# Changing a minibinder against a HIT family protein

The target is a HIT (histidine triad) family protein from Pseudomonadota. The site on it consists mostly of loops, with some strand residues alongside.

Target sequence: MAGAARDCIFCAAEGRIWLANELAFATRDARPVSRGHTLVVPRRHCEDFFALRADEVAACWELIVRVRAQLAAEPAPPDGFNVGVNAGEAAGQSVPHVHVHVIPRYRGDVASPRGGVRNVVPHAHTERAAPDG

Starting minibinder, 92 residues: GKSPDGKTFTVEVAIANENGDVTKVYTLTVPKKDYEKIYKAAEELKAQGQPWMRRNPKTGNLVVYLDDLEEIKKNPELAKLAKKLEKALKKQ

In silico complex, binder last:
């Protein structure tokens, strides 16, 4: 159980810590997709988001709220956010330590933002599939 | 936003610390032609997915983030303007 912690970039705190509380910290994403793209990371090495304890989930949520509040105070604040977790290899988790993405969005940053997080599975648009049909 | 006389424009320059927090905002007045060059470059970078400038919705002013100045310098038309902004900031 402790072996993965030695090589884990989040356990080593290799990124610059922006905000923190007792059980979690926030750091700017090293490859941001938008200004303010932030990762909220529980301090304990835990690979599975769904194995977090209730107090760890609450600590992460508290930081997500603080990240939003800090970014909302900027001169040109975000117009919205996508918040999500890549839980498991099939969902694109590449670092085996839970991290929650907080992705600020700015009106016009993409041509067609409709759908939001649904777009993580590129809509193949089965030619016959109508949402209501 | 545009000044009342239409000849100069207000630009907000946001300074970020190493954590990305905006710690200081400077307000600069620039001539219309410099403003137009900044605005045009911002539209080109935004279309390329590099949002180095944004508009403050409360003031209407163009906001330039300082950590984005190196990207501005890559644009030859804006390189001189980027140096003017840096010099103006050093006087603060």
């Amino acid at each position: 159980m402790a072996g993965a912690a030695r090589d884990c970039i989040f356990c080593a705190a290799e990124g610059r810590i922006w905000l923190a509380n007792e059980l979690a910290f926030a750091t700017r994403d090293a490859r941001p997709v938008s200004r303010g793209h932030t990762l909220v990371v529980p301090r304990r090495h835990c690979e599975d988001f769904f194995a977090l304890r209730a107090d760890e989930v609450a600590a992460c949520w508290e930081l997500i709220v603080r990240v939003r509040a800090q970014l909302a105070a900027e001169p040109a604040p975000p117009d919205g956010f996508n918040v999500g977790v890549n839980a498991g290899e099939a969902a694109g988790q590449s670092v085996p330590h839970v991290h929650v993405h907080v992705i600020p969005r700015y009106r016009g940053d993409v041509a067609s933002p409709r759908g939001g997080v649904r777009n993580v599975v590129p809509h193949a648009h089965t030619e016959r599939a109508a949402p209501d049909g | 936003g545009k000044s009342p006389d239409g000849k100069t424009f207000t630009v907000e320059v946001a300074i970020a610390n190493e954590n990305g927090d905006v710690t200081k905002v400077y307000t600069l007045t620039v001539p219309k032609k410099d403003y137009e060059k900044i605005y045009k470059a911002a539209e080109e970078l935004k279309a390329q997915g590099q949002p180095w400038m944004r508009r403050n919705p409360k003031t209407g002013n163009l906001v330039v983030y300082l950590d984005d100045l190196e990207e501005i310098k890559k644009n030859p038309e804006l390189a001189k303007l980027a140096k003017k902004l840096e010099k103006a900031l050093k006087k603060q």

At the start, binder residues 18 to 22 form a loop against the target's Arg16, Trp18, Arg28, Glu74 and Pro75. Binder Arg54, Asn56, Pro57 and Val63 cover the target's Pro75 to Pro77, while binder Tyr65 and Asp67 meet the target's Arg35.

All structures and outcomes here are computed predictions, not measurements. Each variant is built on the working design, the best so far, and compared with it.

## D21Y+K46L

Binder Asp21 hydrogen-bonds to the target's Trp18, and binder Lys46, in the first helix, grazes the target's Gly108. Is D21Y+K46L good or bad for predicted binding?

Neither, so the working design stays. Tyr21 rests against the target's Trp18 and hydrogen-bonds to its Gln70, while Leu46 has no lasting contact. Hydrogen bonds to the target's Trp18 and Arg28 disappear, which may cancel the gain.

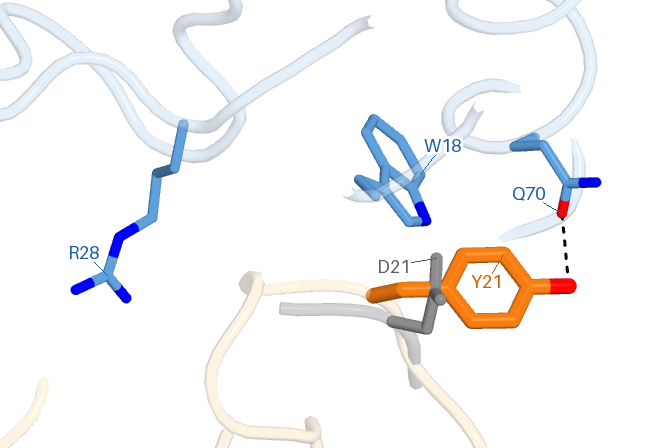
D21Y near the target's Trp18, Arg28 and Gln70, with the old side chain gray, the new one orange and target residues blue. These views use one predicted model apiece and draw its polar contacts as dashes; the text goes by what most predictions agree on, which may be fewer bonds.

## D21E

Is the interaction likely to be reinforced by D21E, which lengthens the acidic side chain lying against the target's Trp18?

Yes, it is predicted to be reinforced, and the change is kept. Glu21 lies against Trp18 without the hydrogen bond, and binder Arg54 gains a salt bridge to the target's Asp79. The extra reach may let the binder settle differently.

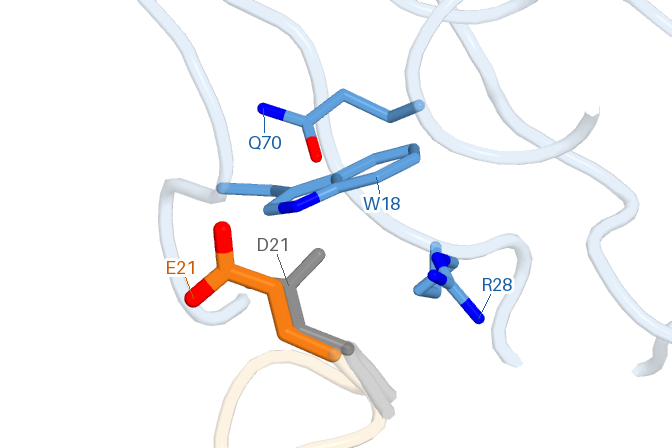
D21E with the target's Trp18, Arg28 and Gln70.

## N56V+D67W

Binder Asn56, in the third strand, hydrogen-bonds to the backbone of the target's Pro75, and binder Asp67, in the second helix, forms a salt bridge with the target's Arg35. Is N56V+D67W expected to bind worse?

Yes, far worse, and it is dropped. The variant cannot be placed reliably on the target. Neither new side chain can reproduce the old polar interaction, though either loss could be responsible.

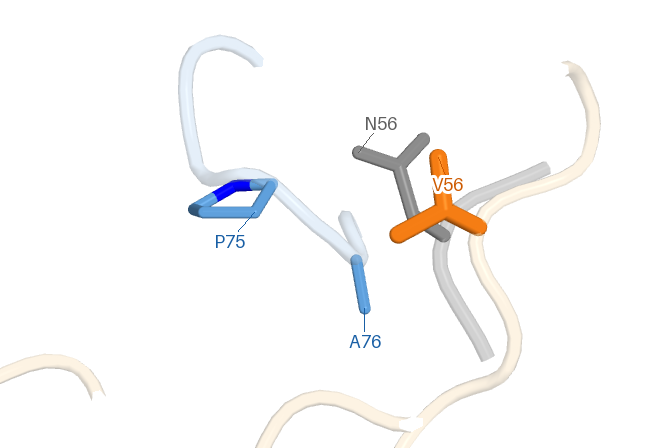
N56V laid onto the earlier design's pose, with the target's Pro75 and Ala76.

## Q50N+N56M

Binder Gln50, in a loop, brushes the target's Pro32, while binder Asn56 bonds to the target's Pro75. Does Q50N+N56M reduce the predicted hold?

Yes, greatly, and neither change is kept. No dependable binding arrangement emerges. Methionine, like valine, lacks asparagine's hydrogen-bond donor, which casts suspicion on position 56 without isolating it.

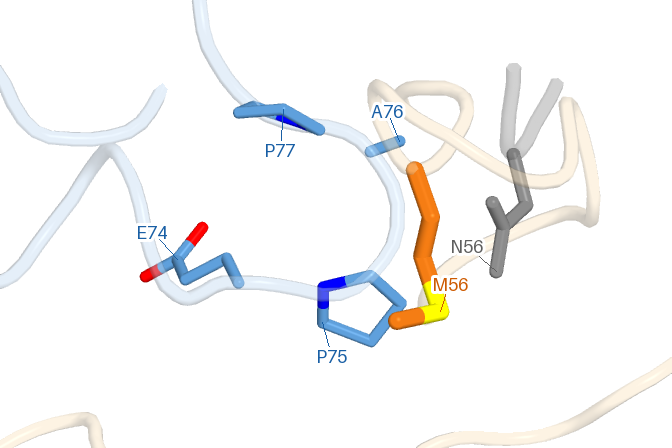
N56M laid onto the earlier design's pose, with the target's Glu74 to Pro77.

## R55Q+D67H

Binder Arg55, in the third strand, just reaches the target's Ala76, and binder Asp67 pairs with the target's Arg35. Is R55Q+D67H likely to gain or lose affinity?

It is predicted to lose affinity and is set aside. Its position on the target is uncertain. A mostly neutral histidine is plausibly a poorer partner for arginine than aspartate is, though R55Q may contribute.

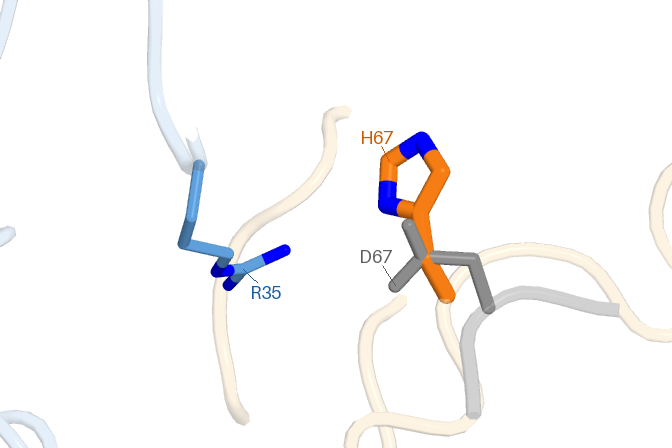
D67H with the target's Arg35.

## K46R+W52L

In the working design, neither Lys46 nor the loop residue Trp52 touches the target consistently. Is K46R+W52L good or bad for predicted binding?

Good, by a large margin, and both changes carry forward. Arg46 lies against the target's Arg107 and Gly108, while Leu52 makes no regular contact. Binder Pro51 now meets the target's Asp109, and binder Arg54 trades its salt bridge for a hydrogen bond to the target's Ala76 backbone. Flat arginine groups can stack despite their like charges, which may help here, but Leu52 could also reshape the loop.

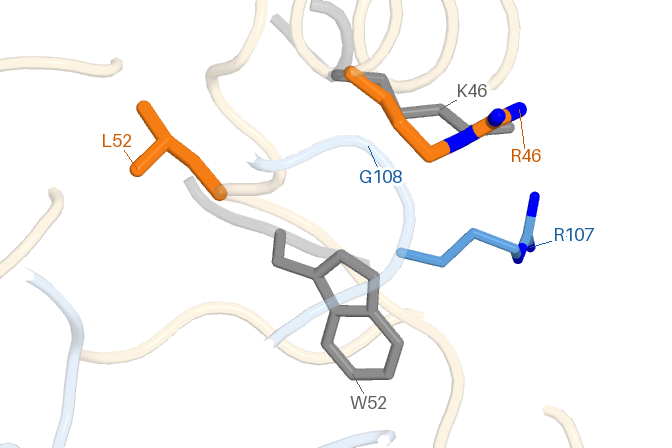
K46R+W52L with the target's Arg107 and Gly108, the old binder laid onto the new pose.

## E21N

Binder Glu21 now both touches and hydrogen-bonds to the target's Trp18. Is the shorter, neutral side chain of E21N likely to reinforce the interaction?

No, it is predicted to undermine it severely, so Glu21 stays. Asn21 keeps both kinds of contact with Trp18, so local contacts do not explain the drop. Farther away, binder Arg46 leaves the target's Arg107 and binder Arg54 loses its backbone hydrogen bond, suggesting a shift in seating.

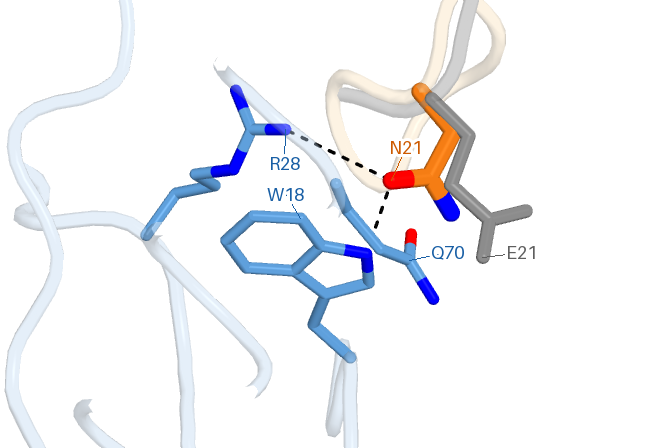
E21N with the target's Trp18, Arg28 and Gln70.

## Q50W

Binder Gln50 now skims the target's Gly108. Is the Q50W variant expected to bind worse?

Yes, worse, and it is not kept. Trp50 reaches the target's Pro32, Val33 and Ser34, but binder Arg46 and Pro51 part from the target's Arg107 and Asp109. The bulky ring seems to gain its contacts at the expense of more useful ones.

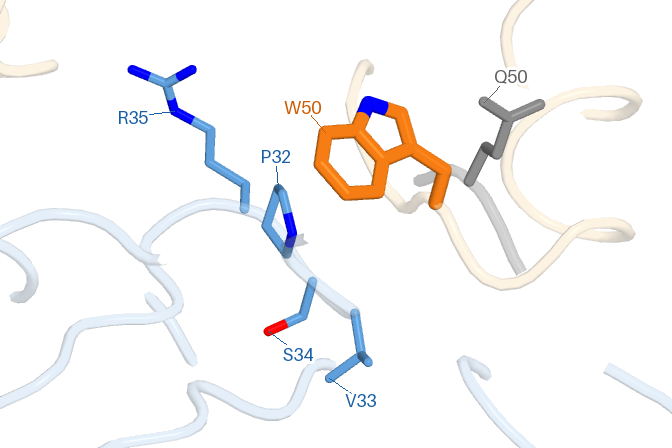
Q50W with the target's Pro32 to Arg35, the old binder laid onto the new pose.

## R54I

Binder Arg54, in the third strand, bonds to the target's Ala76 backbone and leans on its Tyr106. Does R54I loosen the modelled hold?

Yes, sharply, so Arg54 stays. The variant finds no trustworthy placement. Short, branched isoleucine has no side-chain donor, and the site probably needs arginine's reach and polar tip.

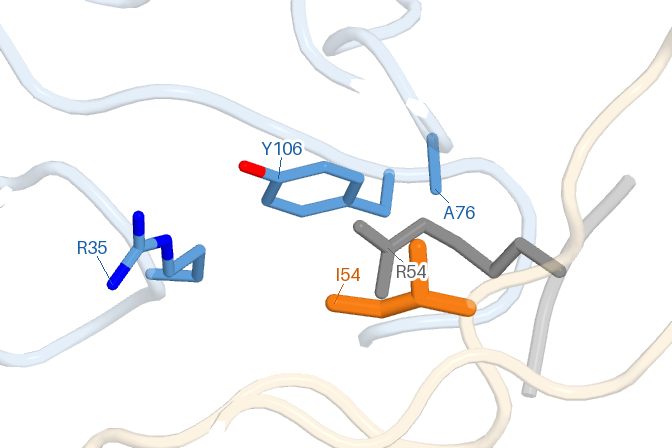
R54I with the target's Arg35, Ala76 and Tyr106.

## P51S

Binder Pro51 sits in a loop against the target's Tyr106 and Asp109. Would P51S gain or lose affinity?

A large loss is predicted, and Pro51 stays. Ser51 has no stable contact, and binder Arg46, Arg54 and Asp67 each lose an interaction, although binder Gly20 gains a hydrogen bond to the target's Arg35. Proline probably supplies both a packing surface and a stiff loop that positions its neighbors.

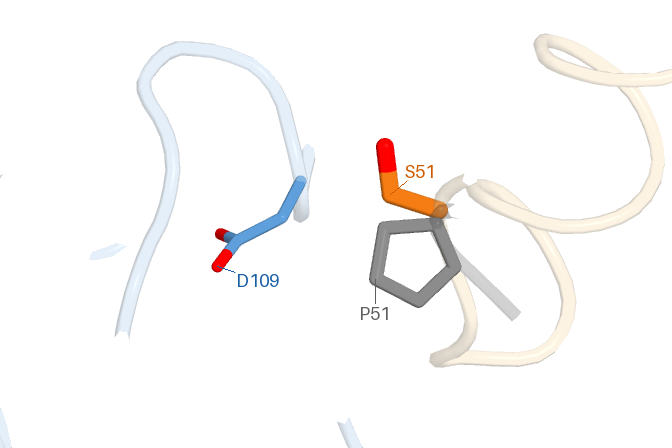
P51S with the target's Asp109, the old binder laid onto the new pose.

## N19F+E21N

Binder loop residues Asn19 and Glu21 both touch the target's Trp18. Is N19F+E21N good or bad for predicted binding?

Very bad, and the pair is dropped. The modelled complex is too uncertain to show contacts. E21N alone is very costly on this working design, so phenylalanine need not be the cause.

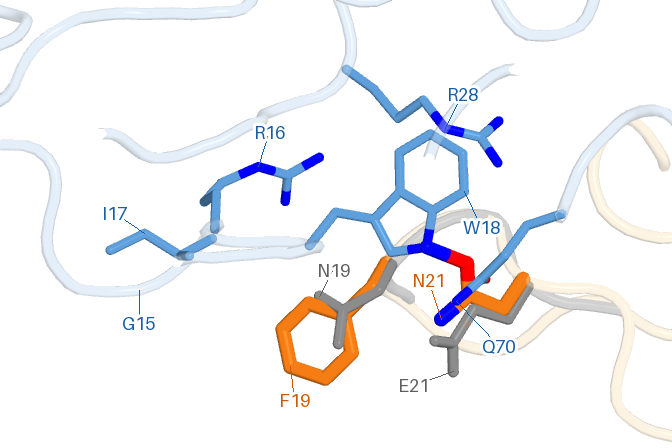
N19F+E21N with the target's Gly15 to Trp18, Arg28 and Gln70.

## E21N+A47K

Binder Glu21 bonds to the target's Trp18, while binder Ala47, in the first helix, has no regular target partner. Is E21N+A47K likely to reinforce the interaction?

No, it is predicted to weaken it, and neither change is kept. Asn21 retains the bond, Lys47 finds no steady partner, and binder Pro51 slips off the target's Tyr106. Losing glutamate's length or charge may again disturb the wider fit.

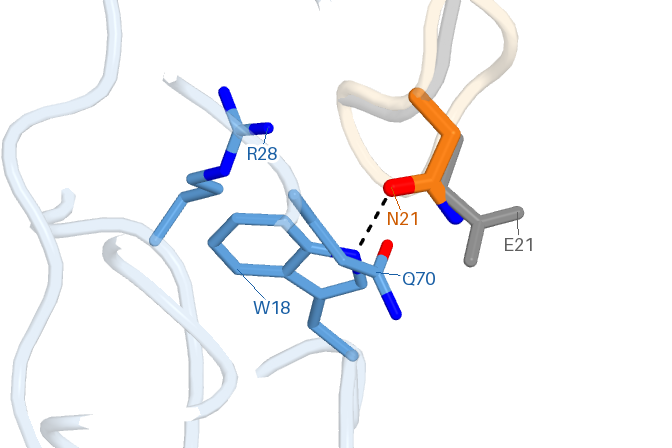
E21N with the target's Trp18, Arg28 and Gln70.

## R55M+Y65E

Binder Arg55 lightly meets the target's Pro75 and Ala76. Binder Tyr65, in the fourth strand, rests on the target's Arg35 and hydrogen-bonds to its Glu74. Is R55M+Y65E expected to bind worse?

Yes, far worse, so it is discarded. No reliable placement is found. Glu65 would remove the ring and put a negative charge near the target's Glu74, a plausible cause that the pair does not isolate.

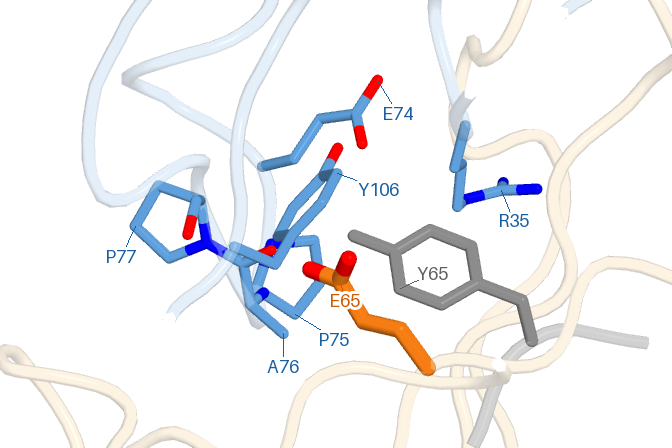
Y65E laid onto the earlier design's pose, with the target's Arg35, Glu74 to Pro77 and Tyr106.

## Q50R+M53I

Binder Gln50 grazes the target's Gly108, and its loop neighbor Met53 has no lasting target contact. Does Q50R+M53I reduce the predicted hold?

No, the predicted hold becomes firmer, and both changes are kept. Neither new residue touches the target more than before. However, binder Asn19 gains a backbone hydrogen bond to the target's Arg28, and binder Val25 reaches the target's Pro75. The benefit looks indirect and cannot be assigned to either change alone.

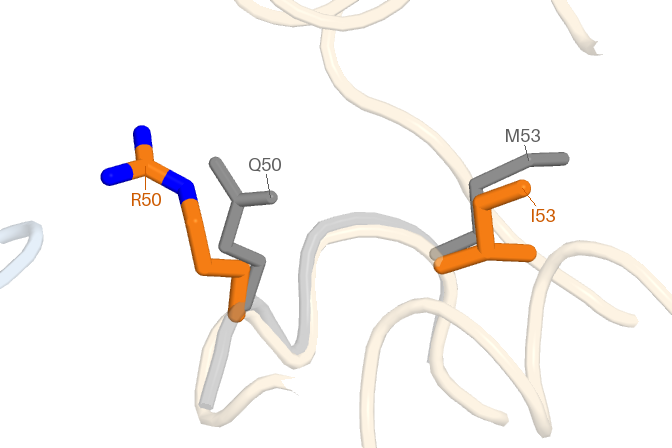
Q50R+M53I, with no target residue near enough to draw.

## A16T+E21N

Binder Ala16, in the first strand, brushes the target's Arg35, and binder Glu21 still bonds to the target's Trp18. Is A16T+E21N likely to gain or lose affinity?

Neither: predicted affinity roughly holds, and the working design stays. Thr16 remains marginal, while Asn21 hydrogen-bonds to the target's Arg28 as well as Trp18. That added bond, the threonine or the newer working design may explain why asparagine is tolerated here.

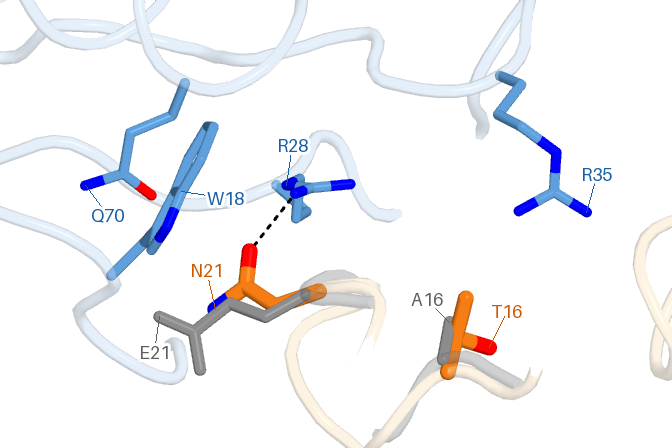
A16T+E21N with the target's Trp18, Arg28, Arg35 and Gln70.

## R54F

Binder Arg54 bonds to the target's Ala76 backbone and touches its Tyr106, close to its like-charged Arg35. Is R54F good or bad for predicted binding?

Bad, by a wide margin, so Arg54 remains. Phe54 contacts those same residues but cannot form the hydrogen bond, and binder Val25, Arg46 and Pro51 each lose a contact. As with isoleucine, a hydrophobic group seems no substitute for the polar tip, even with the charge repulsion gone.

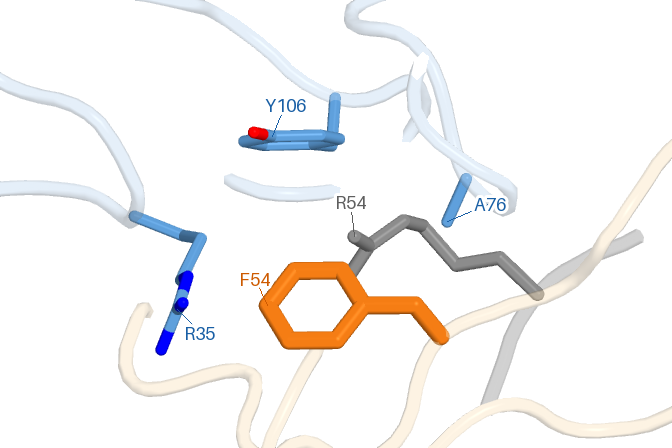
R54F with the target's Arg35, Ala76 and Tyr106.

## I15V+K84M

Binder Ile15, in the first strand, and Lys84, in the third helix, have no consistent contact with the target. Is I15V+K84M likely to reinforce the interaction?

No, it is predicted to leave it much as it is, and the pair is not adopted. Neither replacement engages the target, which probably explains the lack of effect.

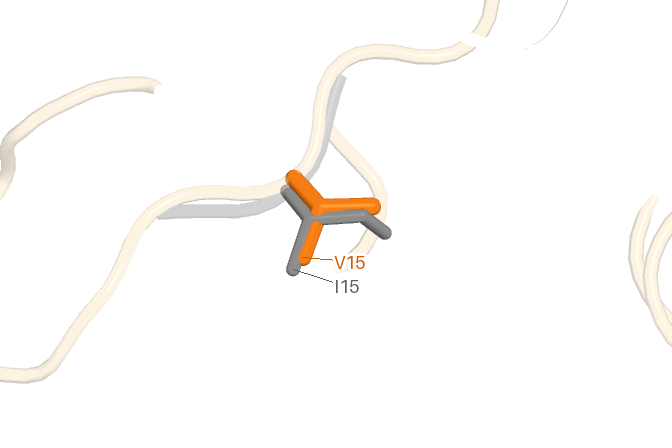
I15V, with no target residue near enough to draw.

## N19F+R55E

Binder Asn19 touches the target's Arg16 and makes a backbone hydrogen bond to its Arg28. Binder Arg55 skims the target's Pro75 to Pro77. Is N19F+R55E expected to bind worse?

No, about equally, and the working design stays. Phe19 lies against the target's Ile17 and Trp18 instead, perhaps an even trade. Glu55 remains at the fringe, which may be why the charge reversal is tolerated.

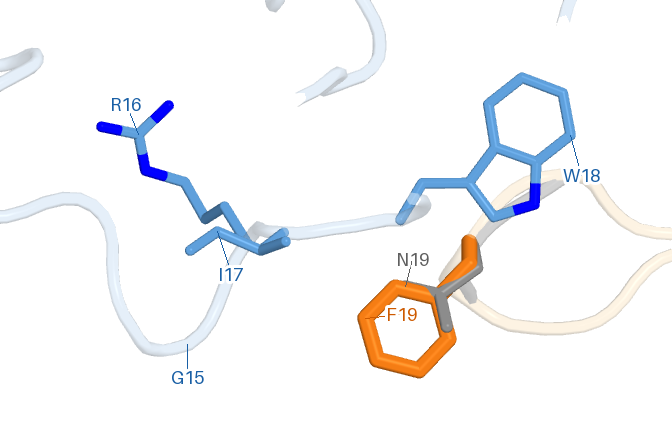
N19F with the target's Gly15 to Trp18.

## D21E+K46R+Q50R+W52L+M53I

The best design overall comes from the Q50R+M53I variant and also carries D21E and K46R+W52L. It is predicted to bind far better than the start, with a confidently modelled interface.

Final sequence: GKSPDGKTFTVEVAIANENGEVTKVYTLTVPKKDYEKIYKAAEELRAQGRPLIRRNPKTGNLVVYLDDLEEIKKNPELAKLAKKLEKALKKQ

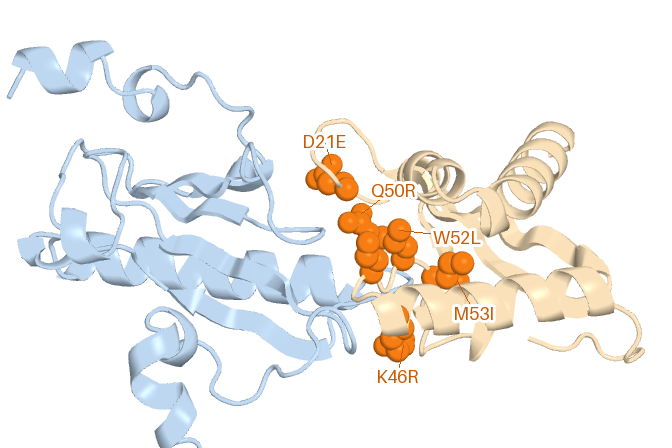
The final complex, with the target pale blue, the binder pale orange and side chains that differ from the start as orange spheres.

## What does this target want from a binder?

The predictions most clearly favor binder Arg54, whose long side chain reaches the target's Ala76 backbone, and a rigid Pro51 against the target's Tyr106 and Asp109. Paired changes also support an amide at binder position 56 beside the target's Pro75, tyrosine at 65 for the target's Glu74, and an acid at 67 for the target's Arg35.

Beside the target's Trp18, glutamate is the most dependable choice at binder position 21. Binder Arg46 with Leu52, and Arg50 with Ile53, are favored as pairs, apparently in part for how they seat the rest of the interface.

The predictions disfavor hydrophobic replacements at binder position 54 and probably 56, serine at 51, tryptophan at 50 and, in most settings, asparagine at 21. They also suggest judging any new contact against what the binder gives up elsewhere.